How can a small protein grip a surface where greasy side chains lie among acidic ones and exposed backbone? It has to cover the nonpolar parts while offering partners to any polar groups it takes away from water. That is the problem posed by the strands and loops of this site on an SRPBCC domain-containing protein from Algoriphagus.

Target sequence: MNSSEEKIELTRIFEAPIGRVWEALVNPAEQKKWYFDFGPKWKLEVGQVFEWEAGDPAAKIWLHRGKINDVVNGRKLVHSWEYPGYIGYSILTWLLISQAPNRTELKLCHFFEVPFDPAIPALQKEQFEKGWNYIVNTSLMEYLEK

The starting design is a helical minibinder of 82 residues: RRERRDRYPGISAEEFLARLAASLLANKDYAKKVEEIEAISDLREKIRAWFEFLKENFPAYAKALERLGERNAFFKEVLDEL

In silico complex, binder last:
């Protein structure tokens, strides 16, 4: 995991074809199994806005909002990441690079163009670092091993 | 809506400041200062006051304002004077 004041960057190699990794990332039926349920408005189309709820039910469930900003089919997905009503605005980039027919490099960059409020513990950058580490290095890894 | 962004689809400097003002008006330590800044009628002076306040109190948000200002000619002009 690489991190700077404004970015979280993570790189992981998966022993899977790039098309399989791409489908896991963008297909809602698969997303629900390792990532999030992005709701009925999820559509892989530039300009699409979608909202979803996630978080710790014992503390707070957060309404998230994303807007798809760029798609390179099979390789790249870029969308915004924000919490309606709260300060902060970020951009999440997923990039896939084929290393071999059954070997795919996944790169994630979460860029905090406007940092979330540091006074809110759940929105601190360290929480996103922990979250992305679990999502990519545990959840997606186990999903793709099936 | 009319403008397309290829690499940086981000929030405008104006929307950022509006969200920041709303957040800080709810914080008793800053509410009075934010009210003073938002009461400034001259837009150039208001942007300068925001930037100076953010540099002193929230350096990460001052940096964000500079970054967002690069995409807005008026903000860029004002911030470049500093």
């Amino acid at each position: 995991m690489n991190s700077s004041e404004e970015k979280i960057e993570l790189t992981r190699i998966f022993e899977a074809p790039i098309g399989r990794v791409w489908e896991a990332l963008v297909n809602p039926a698969e997303q629900k199994k390792w990532y999030f349920d992005f709701g009925p408005k999820w559509k892989l189309e530039v300009g699409q806005v979608f909202e979803w709820e996630a978080g710790d039910p014992a503390a707070k469930i957060w309404l998230h909002r994303g807007k798809i900003n760029d798609v390179v089919n099979g390789r790249k997905l870029v969308h915004s990441w924000e919490y309606p009503g709260y300060i902060g605005y970020s951009i999440l980039t997923w990039l896939l690079i084929s290393q071999a027919p059954n070997r795919t490099e996944l790169k994630l960059c979460h860029f905090f163009e406007v940092p979330f409020d540091p006074a809110i513990p759940a929105l601190q950058k360290e929480q996103f670092e922990k979250g992305w580490n679990y999502i990519v290095n545990t959840s997606l890894m186990e999903y793709l091993e099936k | 809506r009319r403008e397309r962004r290829d690499r940086y689809p981000g929030i405008s400097a104006e929307e950022f400041l509006a969200r920041l003002a709303a957040s800080l008006l709810a914080n008793k330590d800053y509410a009075k200062k934010v009210e003073e800044i938002e009461a400034i009628s001259d837009l150039r002076e208001k942007i300068r006051a925001w930037f100076e306040f953010l540099k002193e109190n929230f350096p990460a948000y001052a940096k964000a304002l500079e970054r967002l200002g690069e995409r807005n000619a008026f903000f860029k002009e004002v911030l470049d004077e500093l």

All structures and binding changes described here are computed predictions, not experimental observations. Each variant is made from, and compared with, the best design so far, called the reference. Mutations are always in the binder, and target residues are marked as such.

What happens when the starting design receives A60Q in helix 4 and F75Y in helix 5?

Result: Predicted affinity is higher, and this variant becomes the reference. A60 only grazes target P115, while the longer glutamine also brushes target P118. Position 75 makes no lasting contact with either ring. Meanwhile, binder S23 settles against target I87 and binder F16 leaves it. These small shifts do not clearly explain the gain or single out either mutation.

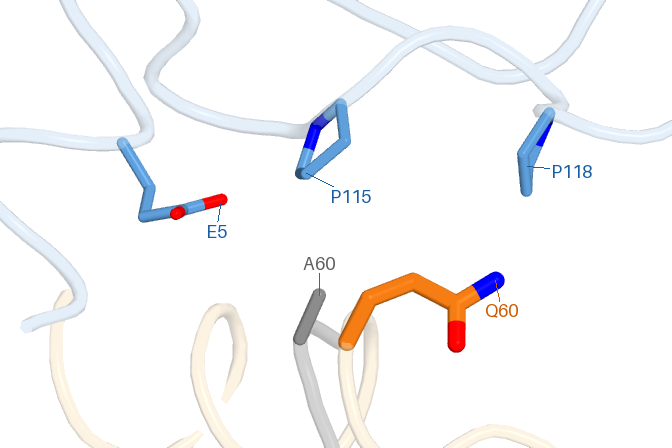
A60Q beside target E5, P115 and P118, with the old side chain in gray, the new one in orange and target residues in blue. Only one of the repeated predictions is pictured each time, with dashes for its possible hydrogen bonds; some don't hold up in repeat predictions, and the text doesn't count them.

How does the design fare with R4S in the N-terminal loop and L68M in helix 4?

Result: The calculation strongly disfavors the pair. L68 rests against target E113, whereas methionine only skims target E113 and V114. Trading a branched side chain for a flexible one may loosen the fit. Position 4 has no stable contact before or after, though an indirect effect remains possible.

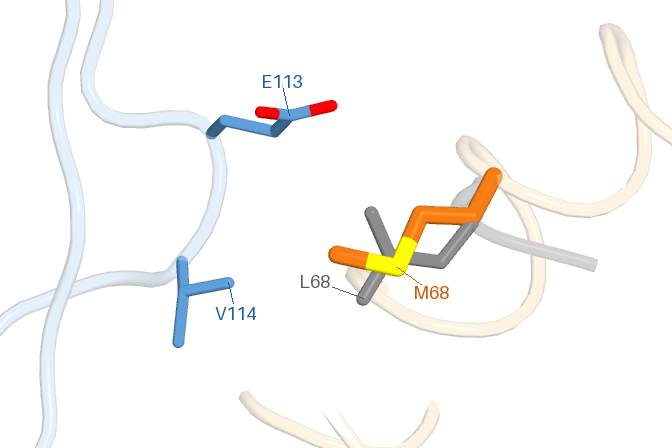
L68M with target E113 and V114.

What follows from combining P9G in the loop with F74L in helix 5?

Result: Predicted affinity is about the same, so the reference stays. Glycine gives up proline's packing against target N69 and I91, but keeps the backbone hydrogen bond to target Y89 and adds one to target N69, which may compensate. Binder Y8 loses its hydrogen bond to target E113, and position 74 stays out of the interface.

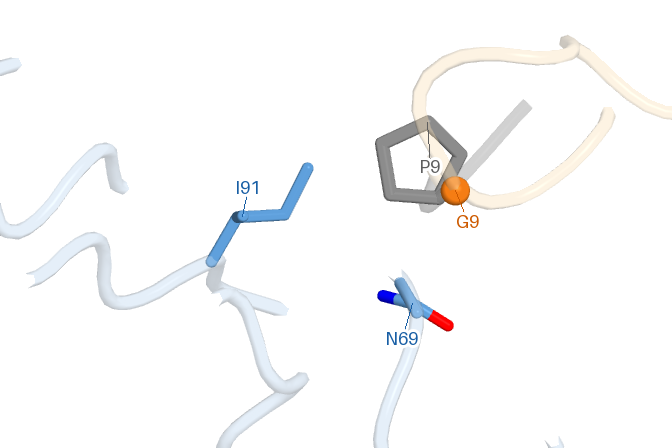
P9G with target N69 and I91.

What do the adjacent loop mutations P9W and G10F do?

Result: Predicted affinity is much lower. Tryptophan lies against target N69, D70 and V78 and retains the backbone bond to target Y89. Phenylalanine meets target I91, F111 and E113, where glycine made only glancing contacts, and binder Y8 again loses its bond. The added packing does not explain the loss; perhaps the bulky rings strain a loop shaped by proline and glycine.

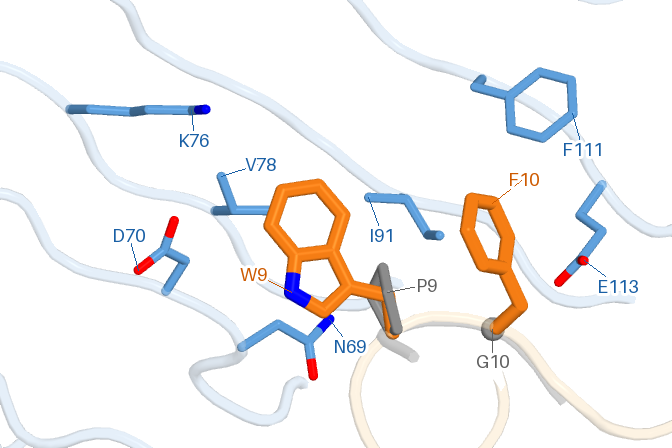
P9W and G10F among target N69, D70, V78, I91, F111 and E113.

How does the calculation treat I11V in the loop together with R19N in helix 1?

Result: The variant is strongly disfavored, and no reliable bound arrangement emerges. In the reference, I11 leans on target Y89 and bonds through its backbone to target E113, while R19 forms a salt bridge with target E82. Valine has less reach and asparagine is short and neutral, so either could weaken an anchor.

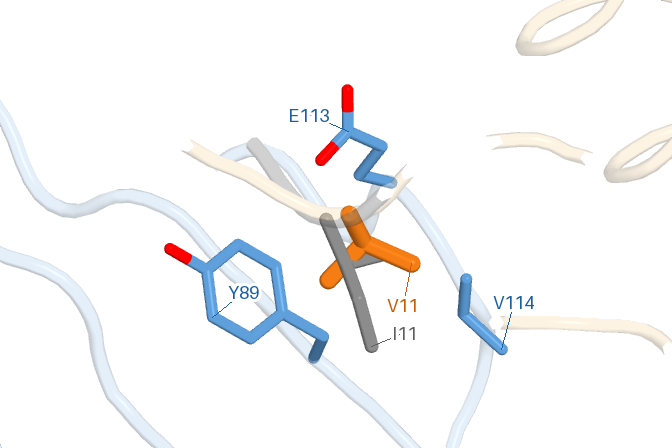
I11V with target Y89, E113 and V114.

What is the effect of R4V in the loop and S23L in helix 1?

Result: The calculation has no real preference, and neither mutation is kept. Leucine sits against target I87 just as serine does, suggesting that extra nonpolar bulk here adds little. Position 4 still has no persistent partner.

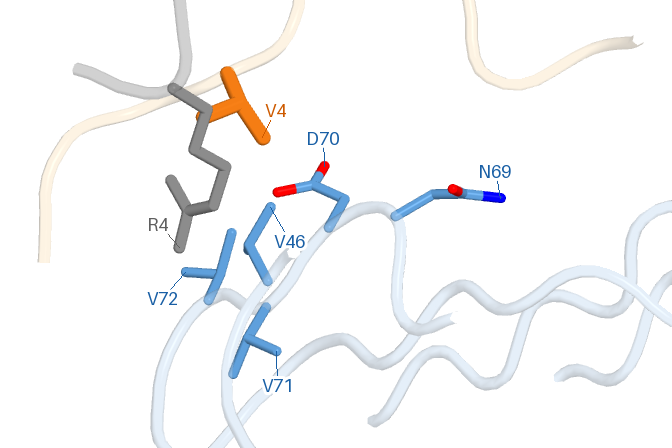
R4V with target V46, N69, D70, V71 and V72.

Where do G10Y in the loop and L20F in helix 1 leave the design?

Result: They leave it with far lower predicted affinity. Tyrosine presses on target I91 and E113, and phenylalanine keeps leucine's contact with target I87. Binder Y61 gains a hydrogen bond to the backbone of target F116, while binder Y8 loses its bond to target E113. Both variants with a ring at position 10 fare poorly, hinting that the loop needs glycine's backbone freedom, although neither isolates that change.

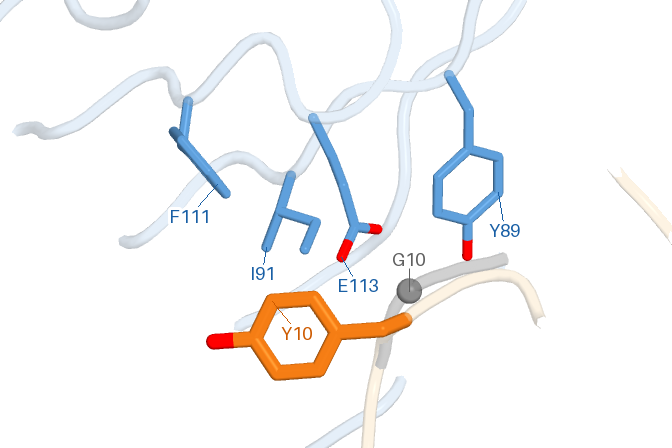
G10Y with target Y89, I91, F111 and E113.

What if I11R in the loop is paired with K63I in helix 4?

Result: This pair is heavily disfavored by the calculation, which cannot place the binder with confidence. K63 has no steady contact in this reference, so suspicion falls on position 11. A long, charged arginine is probably a poor substitute for isoleucine against the ring of target Y89.

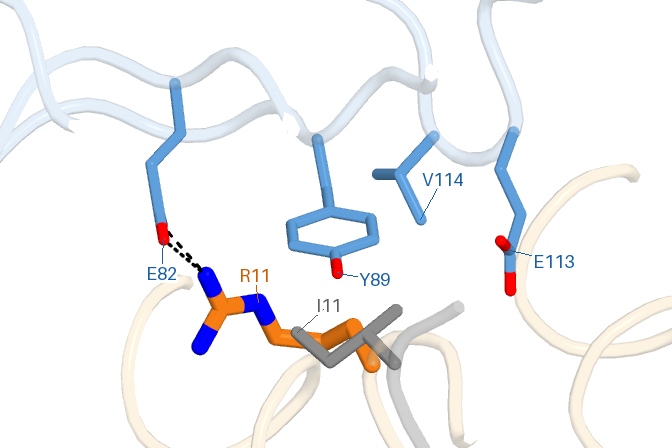
I11R with target E82, Y89, E113 and V114.

How do P9F in the loop and A64F in helix 4 affect the prediction?

Result: Predicted affinity is far lower, with no dependable model of the complex. In the reference, the methyl group of A64 sits directly against target V114, so a phenyl ring there may push the helix away. Replacing P9, which contacts target N69, Y89 and I91, could also contribute.

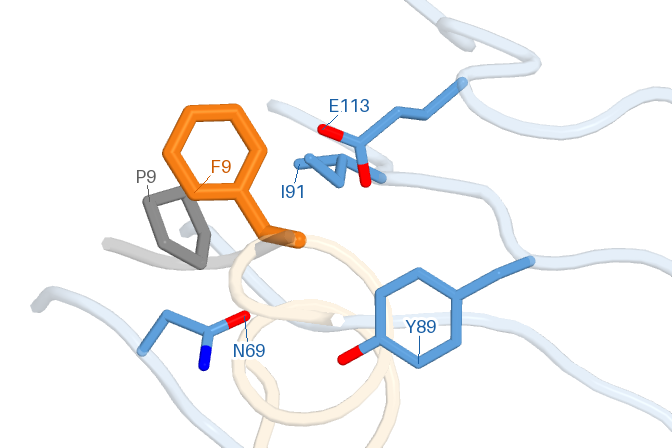
P9F, overlaid on the reference pose, with target N69, Y89, I91 and E113.

What comes of R7Y in the loop and R67P in helix 4?

Result: The calculation strongly disfavors them and leaves the binding mode uncertain. R7 has no regular partner, but R67 forms a salt bridge with target E6 and a hydrogen bond to the backbone of target E113. Proline's side chain can supply neither, and it tends to break helices, making it the likelier cause.

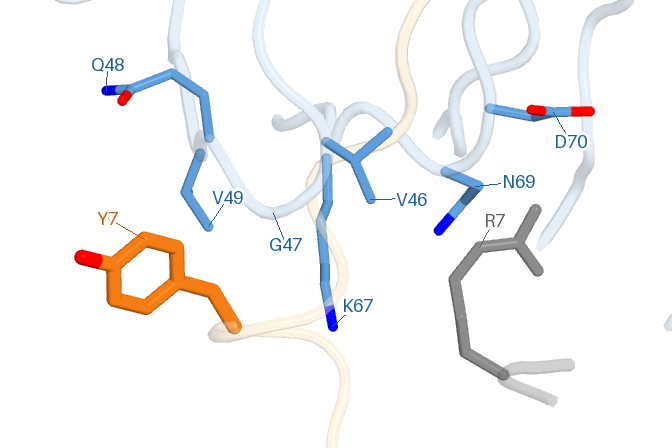
R7Y, superimposed on the reference pose, with target V46, Q48, K67, N69 and D70.

How does a variant with P9L in the loop and R19M in helix 1 compare?

Result: Its predicted affinity is lower. Leucine only brushes target I91 and E113 and lacks proline's backbone bond to target Y89. Methionine rests on target I87 and G88 but cannot form the salt bridge with target E82. The new packing apparently does not repay what is lost.

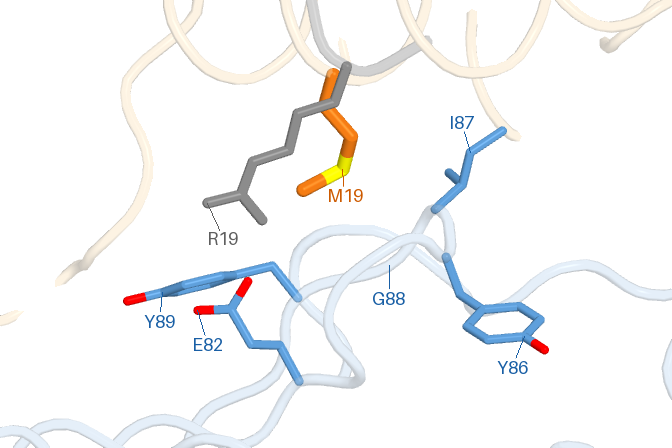
R19M with target E82, Y86, I87, G88 and Y89.

What happens with F16M in helix 1 and L68V in helix 4?

Result: The calculation favors this variant, and both mutations enter the reference. Methionine keeps the contact with target V114, and valine the one with target E113. Binder Y61 gains a hydrogen bond to the backbone of target F116, while binder Y8 loses its bond to target E113, which thus appears dispensable. Smaller side chains may let the helices settle more comfortably, but the credit cannot be divided.

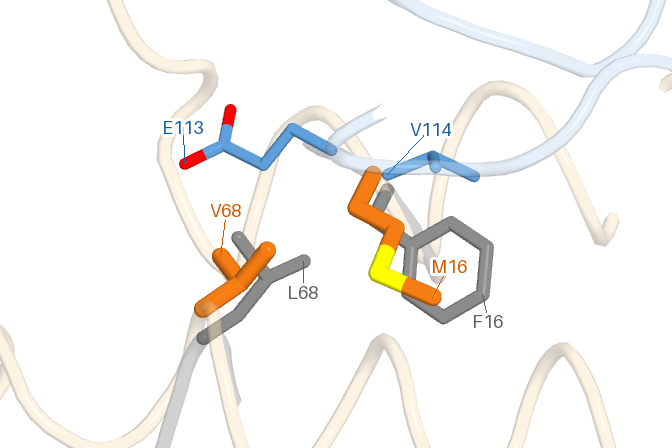
L68V and F16M with target E113 and V114.

What do R19I in helix 1 and R67N in helix 4 do together?

Result: Predicted affinity is much lower. Isoleucine finds target I87 but forfeits the salt bridge with target E82, and asparagine keeps none of arginine's contacts with target E6, F111 and E113. The binder shifts, pulling P9 from target Y89 and I91, and Q60 from target P115. One or both arginines probably help fix its orientation.

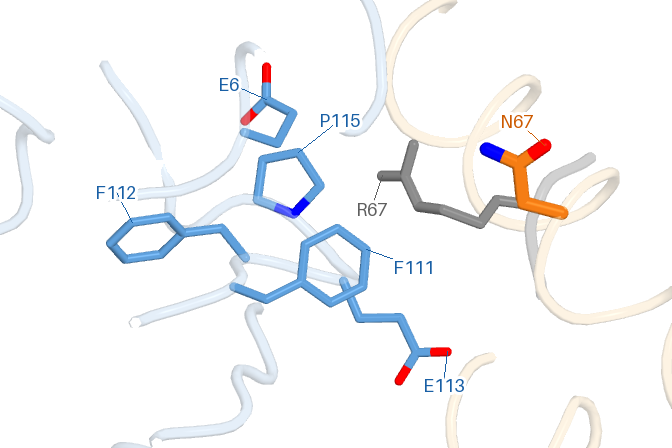
R67N with target E6, F111, F112, E113 and P115.

How are the neighboring helix 1 mutations R19Q and L20P received?

Result: They are sharply disfavored by the calculation, which finds no trustworthy placement. Glutamine lacks the charge that pairs with target E82. Proline removes the leucine that covers target I87 and may also distort the helix.

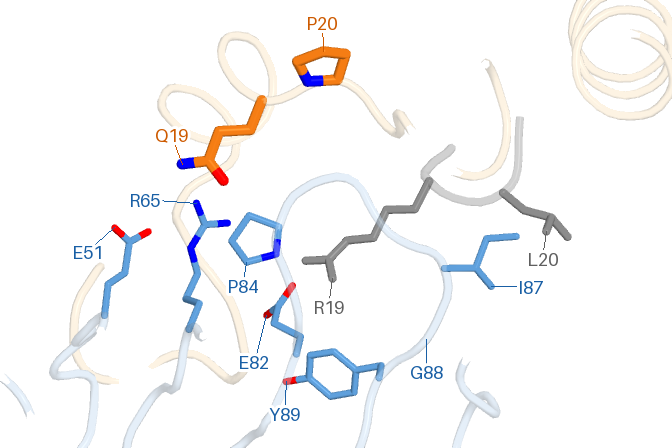
R19Q and L20P, laid over the reference pose, with target E82, P84, I87, G88 and Y89.

What is predicted for Y8F in the loop with R67Y in helix 4?

Result: Affinity is predicted to be far lower. Tyrosine lies against target F111 and E113, but without the salt bridge to target E6 or the bond to the target backbone. Position 8 makes only light contacts either way, and binder P9 loses its hold on target Y89 and I91. Packing alone seems unable to replace arginine's polar interactions.

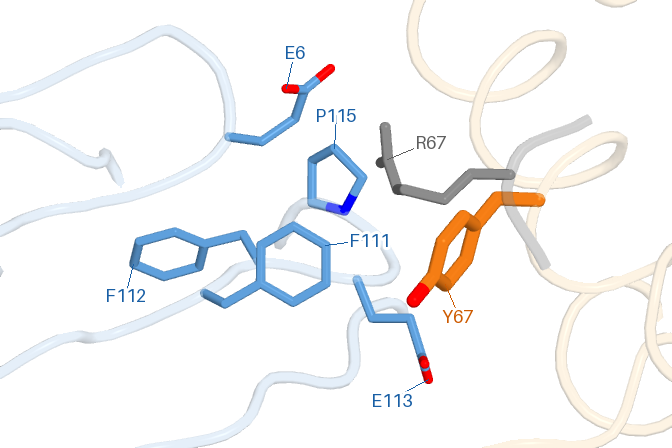
R67Y with target E6, F111, F112, E113 and P115.

What difference do the loop mutations R7S and P9N make?

Result: Predicted affinity is essentially unchanged, and the reference stands. Serine drops arginine's faint contacts with target V46 and N69, while asparagine only grazes target N69 and I91. Binder R19 gains a hydrogen bond to the backbone of target G88. As with P9G, proline appears replaceable by a small residue.

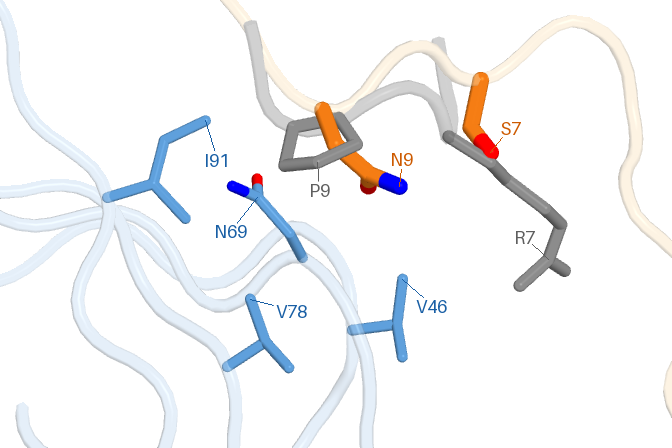
P9N and R7S with target V46, N69, V78 and I91.

How does the design respond to S23R in helix 1 and E81A in helix 5?

Result: Predicted affinity is higher, and both mutations are carried forward. Arginine keeps the contact with target I87 and adds a salt bridge with target D117, which leucine could not offer. Binder R19 bonds to the backbone of target G88 and binder Y61 reaches target P118, although P9 lets go of target Y89 and I91. The new charge pair is a plausible cause, but E81A, despite making no steady contact, also removes negative charge from a binder facing an acidic site.

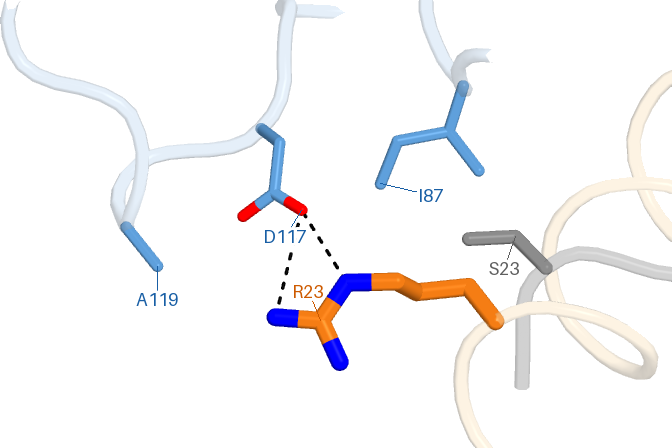
S23R with target I87, D117 and A119.

What is the outcome of R67M and R71F, both in helix 4?

Result: The variant is strongly disfavored, and its position on the target cannot be modelled reliably. In the reference, these arginines pair with target E6 and E113, respectively. Nonpolar replacements would probably leave those carboxylates short of partners.

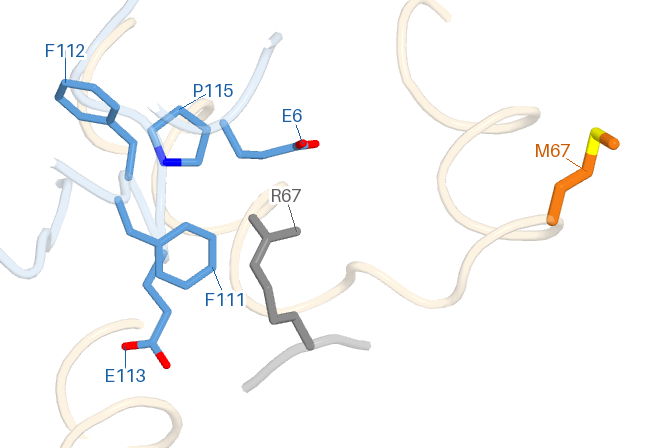
R67M, overlaid on the reference pose, with target E6, F111, F112, E113 and P115.

What results from D6E in the binder's loop and A64V in helix 4?

Result: Predicted affinity is much lower. Binder position 6 stays clear of the target, and valine still meets target V114. However, I11 loses its backbone bond to target E113, R19 its bond to target G88, and Y61 its contact with target P118. Together with A64F, this suggests that even modest bulk at position 64 wedges the surfaces apart.

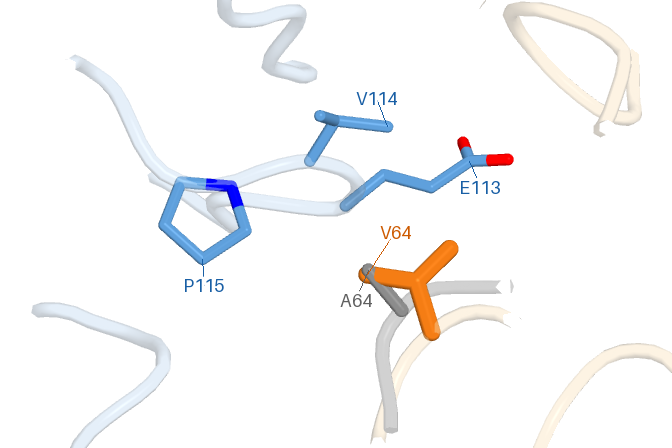
A64V with target E113, V114 and P115.

The best design carries F16M, S23R, A60Q, L68V, F75Y and E81A. Its predicted affinity is far higher than that of the starting design, and its interface is modelled with confidence.

Final sequence: RRERRDRYPGISAEEMLARLAARLLANKDYAKKVEEIEAISDLREKIRAWFEFLKENFPQYAKALERVGERNAFYKEVLDAL

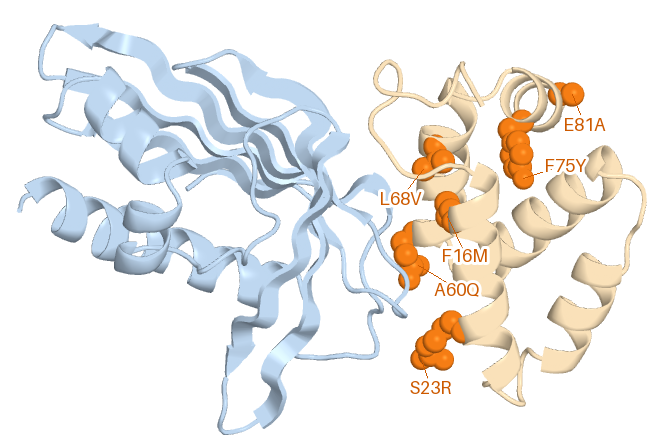
The whole final complex, with the target in pale blue, the binder in pale orange and side chains that differ from the start as orange spheres.

The predictions favor a close-fitting nonpolar center bordered by positive charge. In the center, L20 covers target I87, M16 and a small A64 meet target V114, and a branched V68 rests on target E113. Y61 spans target I87, V114, P115 and P118 while hydrogen bonding to that loop's backbone, and I11 joins packing against target Y89 with a backbone bond to target E113. Around them, arginines at 19, 23, 67 and 71 pair with target E82, D117, E6 and E113, respectively.

Because the mutations come in pairs, lessons about single positions remain inferences. With that caution, the predictions argue against removing the charge at 19 or 67, replacing I11, enlarging A64, putting aromatic rings at 9 or 10, or placing proline in the contacting helices. They favor keeping the polar anchors and refining the fit over simply adding hydrophobic bulk.